A binder that meets a protein along exposed strands and an acidic loop faces a mixed chemical problem: it must satisfy backbone hydrogen-bonding groups, cover nonpolar side chains and accommodate nearby charges. Such a site was presented to a nanobody by the sensory rhodopsin transducer from the Terrabacteria group.

Target sequence: MPEGHGHRVWIIPDGYIPSTSSDAIGPSGYISHESLCILNDGTEPAHCTLDIFFEDREPIKGIKFTVDAERSLHLRLDKLTADDGSPLIPRDTCYSLRITSDRNIVVQHSRLDVTQPNEALFTTIAYHAD

Starting nanobody: QVQLVESGGGVVQPGRSLRLSCAASGSKSILLEMGWYRQAPGKQRELVASINLLSWTPNYADSVKGRFTISRDNSKNTMYLQMNSLKPEDTAVYYCYAAKRYFGSDFSAEDADYWGQGTQVTVSS

Co-folded model of the target and the binder:
Amino acid sequence: MPEGHGHRVWIIPDGYIPSTSSDAIGPSGYISHESLCILNDGTEPAHCTLDIFFEDREPIKGIKFTVDAERSLHLRLDKLTADDGSPLIPRDTCYSLRITSDRNIVVQHSRLDVTQPNEALFTTIAYHAD
Amino acid sequence: QVQLVESGGGVVQPGRSLRLSCAASGSKSILLEMGWYRQAPGKQRELVASINLLSWTPNYADSVKGRFTISRDNSKNTMYLQMNSLKPEDTAVYYCYAAKRYFGSDFSAEDADYWGQGTQVTVSS
Repeated sequence: MPEGHGHRVWIIPDGYIPSTSSDAIGPSGYISHESLCILNDGTEPAHCTLDIFFEDREPIKGIKFTVDAERSLHLRLDKLTADDGSPLIPRDTCYSLRITSDRNIVVQHSRLDVTQPNEALFTTIAYHAD
Repeated sequence: QVQLVESGGGVVQPGRSLRLSCAASGSKSILLEMGWYRQAPGKQRELVASINLLSWTPNYADSVKGRFTISRDNSKNTMYLQMNSLKPEDTAVYYCYAAKRYFGSDFSAEDADYWGQGTQVTVSS
């Protein structure tokens, strides 16, 4: 098929990675984190850009990546780092995301919060702005 | 500028193991892919293993699947290649690379932004 499903501009207004001592792990074996899950069901690669916006500092723009034709890509926002190992998104910091693409994609956002023993998970399809 | 420094190469007998390291340092550049190429004498560089730094998903050449494992230390921005069950055909200079973009399956050597100087691995019987 020539064109995939979805849209080319996606917004996630509410990003937040809870602080954890990393060893406060529930039965899941995970630490608190957030993920983007992106599907390209089209027949062409989708060339994408991630922009990160904050309440109190300049945005980080121009993070470029590709989602292959007929593939998904699962991105861990807590693992985005600069070349010195520092995180791009500090924990306990509100942020928003904009994903743009030259092809249709579908974007989902999720959070796992293990700061309490019962652990909390939520997920949503991102807002498409085109 | 990002500098990549490899270490861990050497001479080993077939069936033995080596672990290569690639330490990244320099200016604050966002890296989205890292990996290893190798080059045997008289051959072109070939991809050995890569890791997608968006999802931490590894990819391996068929010739090394099940024997080699790529991993990354978050705290040190260091990538490792654990090479088990080494064979004489694994003899090569191993180069680490990094890219500021994630290219997916279309990646080629020309897409890398940074290269290490290489470390020799020799598997001799």

All structures and binding effects described here were computed, not measured. Residues are numbered sequentially along each chain, not by an antibody scheme, and belong to the nanobody unless marked as the target's. Each mutant was compared with its parent, the best design up to that point.

The first mutant changed S to R at position 29 in CDR1 and W to R at position 56 in CDR2. S29 had hydrogen-bonded through its backbone to target D83, and W56 had rested against target K79. Predicted affinity came out far behind the parent's. No reliable complex emerged, so neither arginine could be singled out.

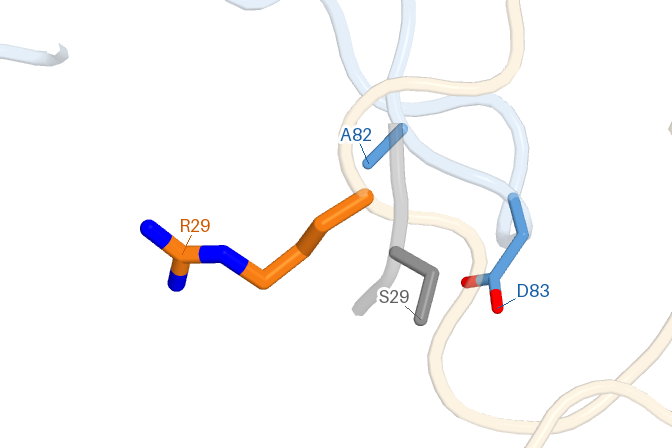
S to R at position 29, overlaid on the parent's pose near target A82 and D83, with the old side chain gray, the new one orange and target residues blue. In every panel, a dashed line is a polar contact in that particular model; the text follows the consensus of the predictions, so the two can differ.

The second mutant changed K to G at position 28 in CDR1 and D to G at position 106 in CDR3. K28 had lain against target A82 and D84, while D106 had grazed target P45. In silico, affinity declined sharply. The mutant could not be placed with confidence, leaving no contacts to explain the loss.

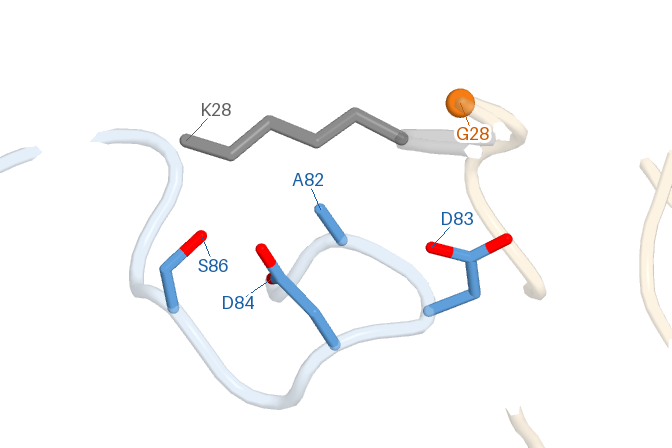
K to G at position 28, overlaid on the parent's pose near target A82, D83 and D84.

The third mutant changed K to Y at position 28, beside target A82 and D84, and F to S at position 103, where CDR3 had brushed target T66 and D68. Modelling suggested that the pair greatly hindered recognition. The binding geometry was uncertain, as was the cause.

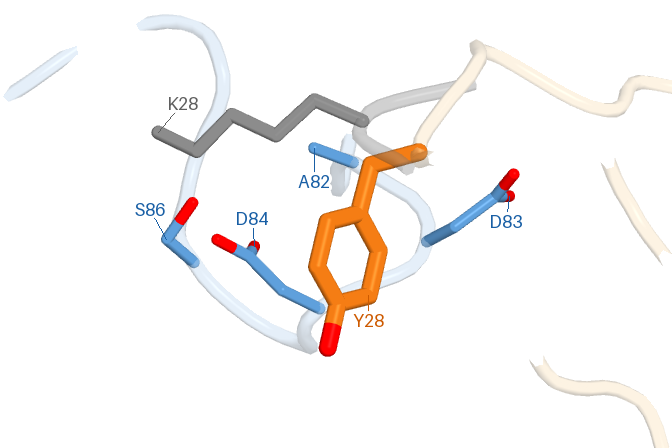
K to Y at position 28, with target A82, D83 and D84.

The fourth mutant changed S to D at position 29, the backbone partner of target D83, and S to K at position 55, where CDR2 had skimmed target H74, L75 and R76. Computed affinity fell far short of the parent's, with no dependable pose. Repulsion may have contributed, since each new charge would have approached a like one, target D83 or R76.

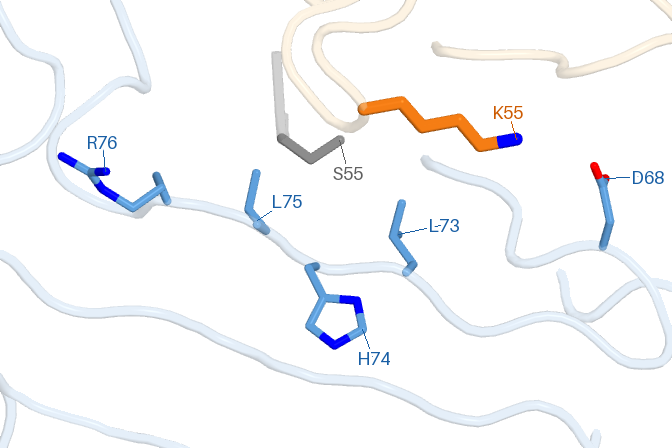
S to K at position 55, with target L73, H74, L75 and R76.

The fifth mutant changed G to L at position 26 in CDR1 and W to K at position 56. G26 had scarcely reached target D83, whereas W56 had covered target K79. In silico, affinity dropped steeply, and no convincing complex formed. As with the earlier arginine, a cation at position 56 may have been a poor neighbour for the target's lysine.

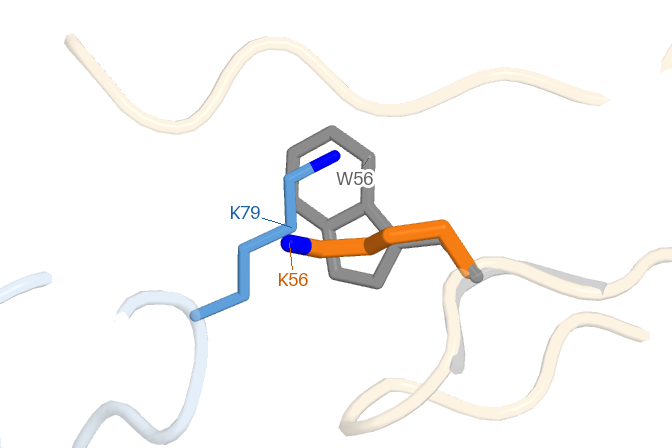
W to K at position 56, overlaid on the parent's pose near target K79.

The sixth mutant changed K to G at position 28 and R to E at position 101 in CDR3. K28 had contacted target A82 and D84, and R101 had lain along target K64. The model suggested enhanced recognition, and this mutant became the parent. The G28 backbone now hydrogen-bonded to target D83 and E101 stayed against target K64, although Y102 lost part of its hydrogen bonding to target T66. Glutamate plausibly suited the lysine better than arginine had. Because G28 had also appeared in the second mutant, its effect could not be assumed favorable by itself.

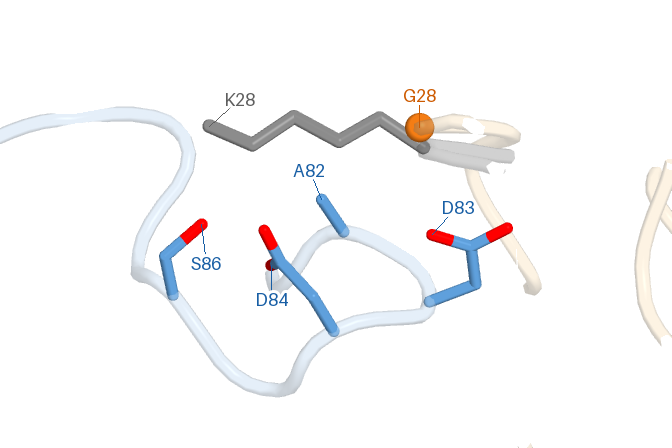
K to G at position 28, with target A82, D83, D84 and S86.

The seventh mutant changed L to I at position 31 in CDR1 and Y to E at position 102 in CDR3. L31 had leaned on target D83. Y102 had paired its backbone with those of target K64 and T66 while packing against target F65 and L73. Predicted affinity came out far behind the new parent's, without a trustworthy pose. A carboxylate was probably ill suited to that nonpolar patch, though the isoleucine could also have mattered.

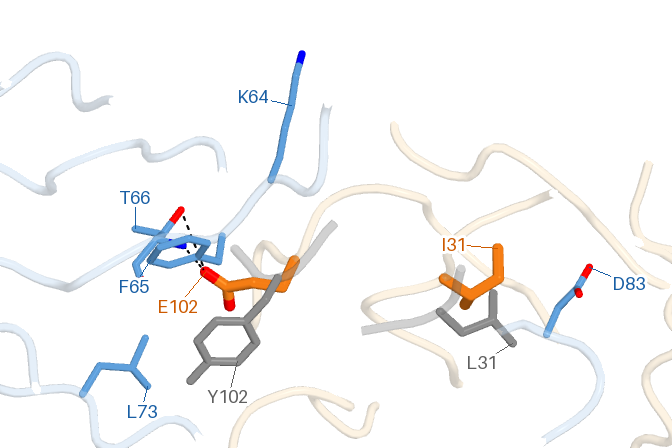
Y to E at position 102 and L to I at position 31, with target K64, F65, T66, L73 and D83.

The eighth mutant changed F to Y at position 103 and D to G at position 106. Both had been peripheral, F103 near target T66 and D68, and D106 near target P45. In silico, affinity improved, and both substitutions were carried forward. Y103 kept the same glancing contacts and G106 made no lasting ones, so the contacts did not explain the gain. Notably, the second mutant's glycines were now both present, alongside E101 and Y103, which suggested that their effect depended on the surrounding sequence.

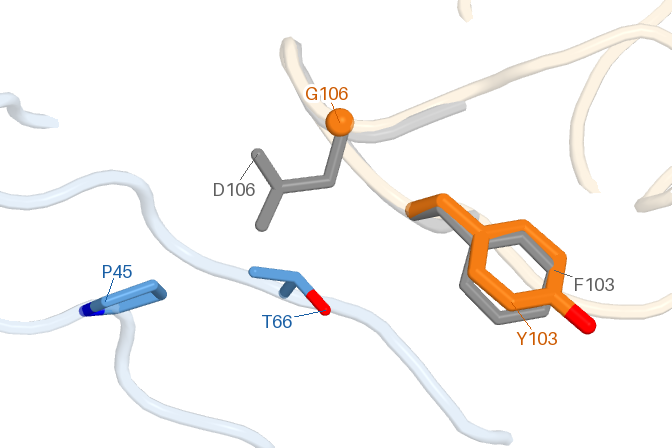
F to Y at position 103 and D to G at position 106, with target P45 and T66.

The ninth mutant changed G to R at position 28, whose backbone had bonded to target D83, and Y to P at position 102, which had paired with target K64 and T66. Modelling indicated severely impaired recognition and gave no settled arrangement. Proline lacks an amide hydrogen and may have disrupted the strand pairing, but its effect was not isolated.

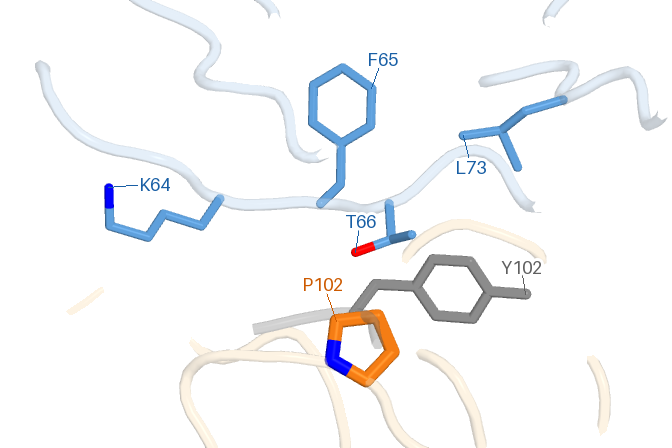
Y to P at position 102, with target K64, F65, T66 and L73.

The tenth mutant changed S to H at position 29 and L to K at position 31. Both had engaged target D83, by hydrogen bonding and packing respectively. Expected affinity trailed the parent's by a wide margin, and the pose was unresolved. Offering a positive charge to the acidic loop was apparently not enough.

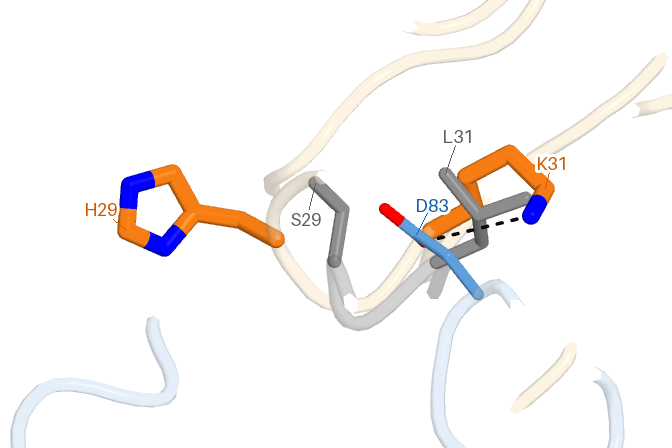
S to H at position 29 and L to K at position 31, with target D83.

The eleventh mutant changed G to T at position 26, at the fringe of target D83 and D84, and Y to M at position 102, over target F65 and L73. Computed affinity declined greatly, with no reliable placement. Flexible methionine may have replaced the ring poorly, or threonine may have strained a turn that needed glycine.

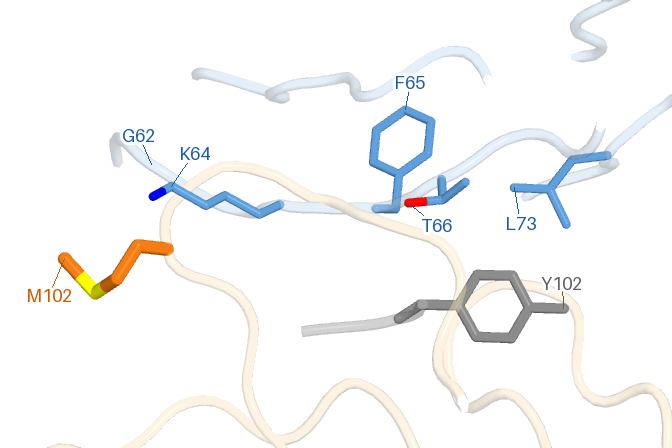
Y to M at position 102, overlaid on the parent's pose near target K64, F65, T66 and L73.

The twelfth mutant changed W to E at position 56, against target K79, and Y to K at position 102, against target F65 and L73. The model suggested much poorer recognition and found no credible complex. Any attraction between glutamate and target K79 seemingly failed to offset the loss of both aromatic rings.

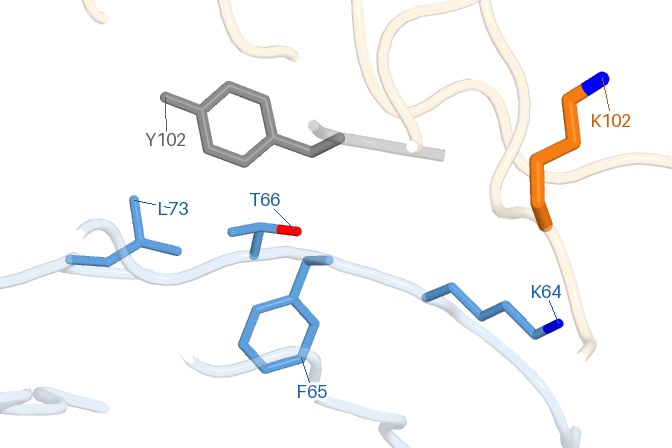
Y to K at position 102, overlaid on the parent's pose near target K64, F65, T66 and L73.

The thirteenth mutant changed S to T at position 55 and S to M at position 105 in CDR3. S55 had lightly touched target H74 and R76, while S105 had hydrogen-bonded to target D68 through backbone and side chain. Predicted affinity came out far behind, and the geometry was indeterminate. Losing the hydroxyl that met the target's carboxylate was a plausible cause.

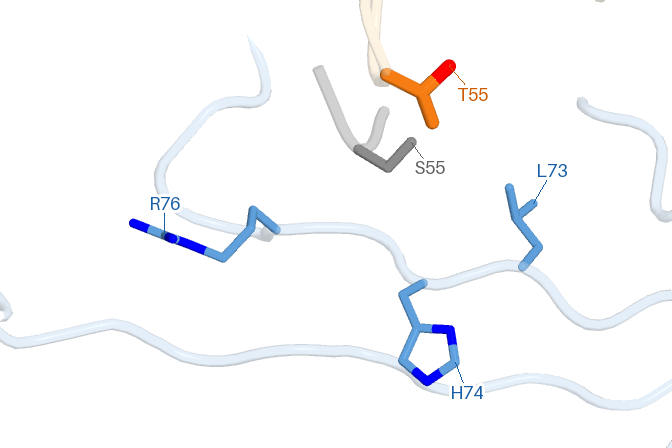
S to T at position 55, with target L73, H74 and R76.

The fourteenth mutant changed I to Y at position 30, where CDR1 had nestled against target I63 and L88, and Y to S at position 102, over target F65 and L73. In silico, affinity declined, though less drastically. Y30 kept the packing and added a hydrogen bond to the backbone of target G62. S102 retained the strand pairing and target F65 contact and bonded further to target T66, but no longer reached target L73. The added hydrogen bonds perhaps could not repay the lost nonpolar contact.

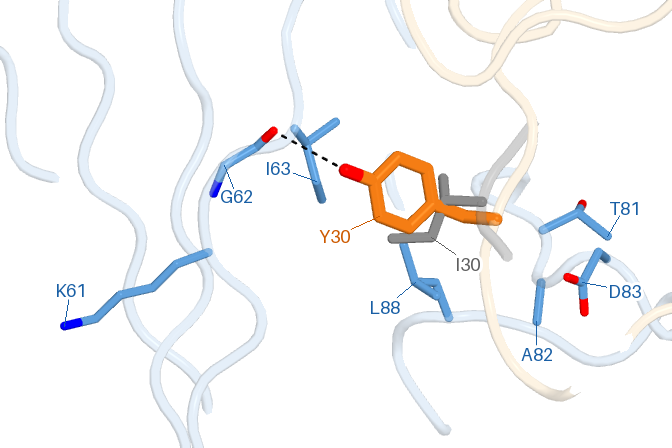
I to Y at position 30, with target G62, I63 and L88.

The fifteenth mutant changed L to F at position 53 and S to T at position 55, both in CDR2. L53 had grazed target K79 and L80, and S55 target H74 and R76. Modelling suggested essentially unchanged recognition, so the parent was retained. F53 remained peripheral and T55 packed against target L73, while framework N77 gained a packing contact with target D83 and V2 lost its own. Tolerance of threonine here pointed to methionine as the likelier liability in the thirteenth mutant.

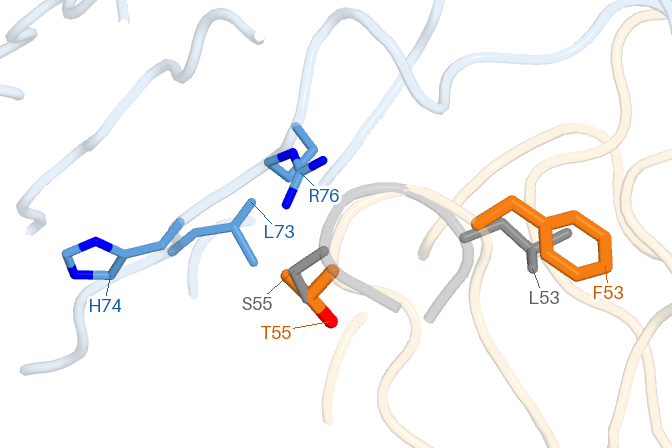
S to T at position 55 and L to F at position 53, with target L73, H74 and R76.

The best design was therefore the eighth mutant, carrying G28, E101, Y103 and G106. Its predicted binding was far better than the starting nanobody's, although its interface was modelled with only moderate confidence.

Final sequence: QVQLVESGGGVVQPGRSLRLSCAASGSGSILLEMGWYRQAPGKQRELVASINLLSWTPNYADSVKGRFTISRDNSKNTMYLQMNSLKPEDTAVYYCYAAKEYYGSGFSAEDADYWGQGTQVTVSS

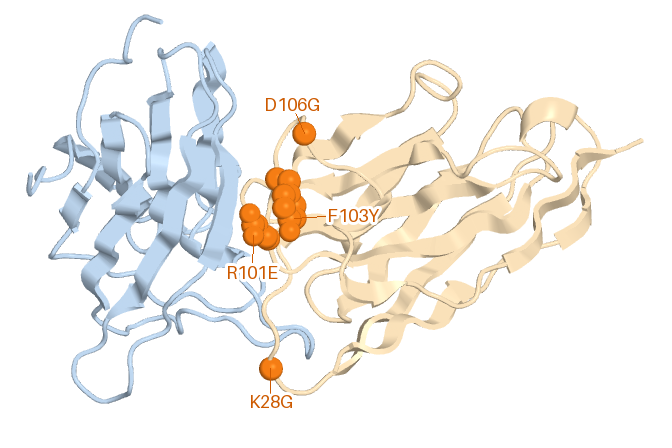
The whole final complex, with the target pale blue, the nanobody pale orange and side chains that differ from the start as orange spheres.

Along the target's strands, the predictions favored tyrosine at position 102, combining backbone pairing with aromatic cover for target F65 and L73, and a small hydrogen-bond donor at 105 for target D68. Aliphatic I30 and L32 met target I63, and L54 met target F65 and L75, although these leucines were never varied. At the acidic loop, the favored arrangement had small G28 and S29 offering their backbones to target D83, with L31 packed alongside and framework V2, R72 and N77 in support. The target's lysines were best matched by glutamate at 101 for K64 and tryptophan at 56 for K79.

The predictions disfavored mutants that replaced Y102, S105 or G26, put a charge at 56, or put bulky or charged residues at 29. Since every substitution was made in a pair, these preferences remained inferences about combinations.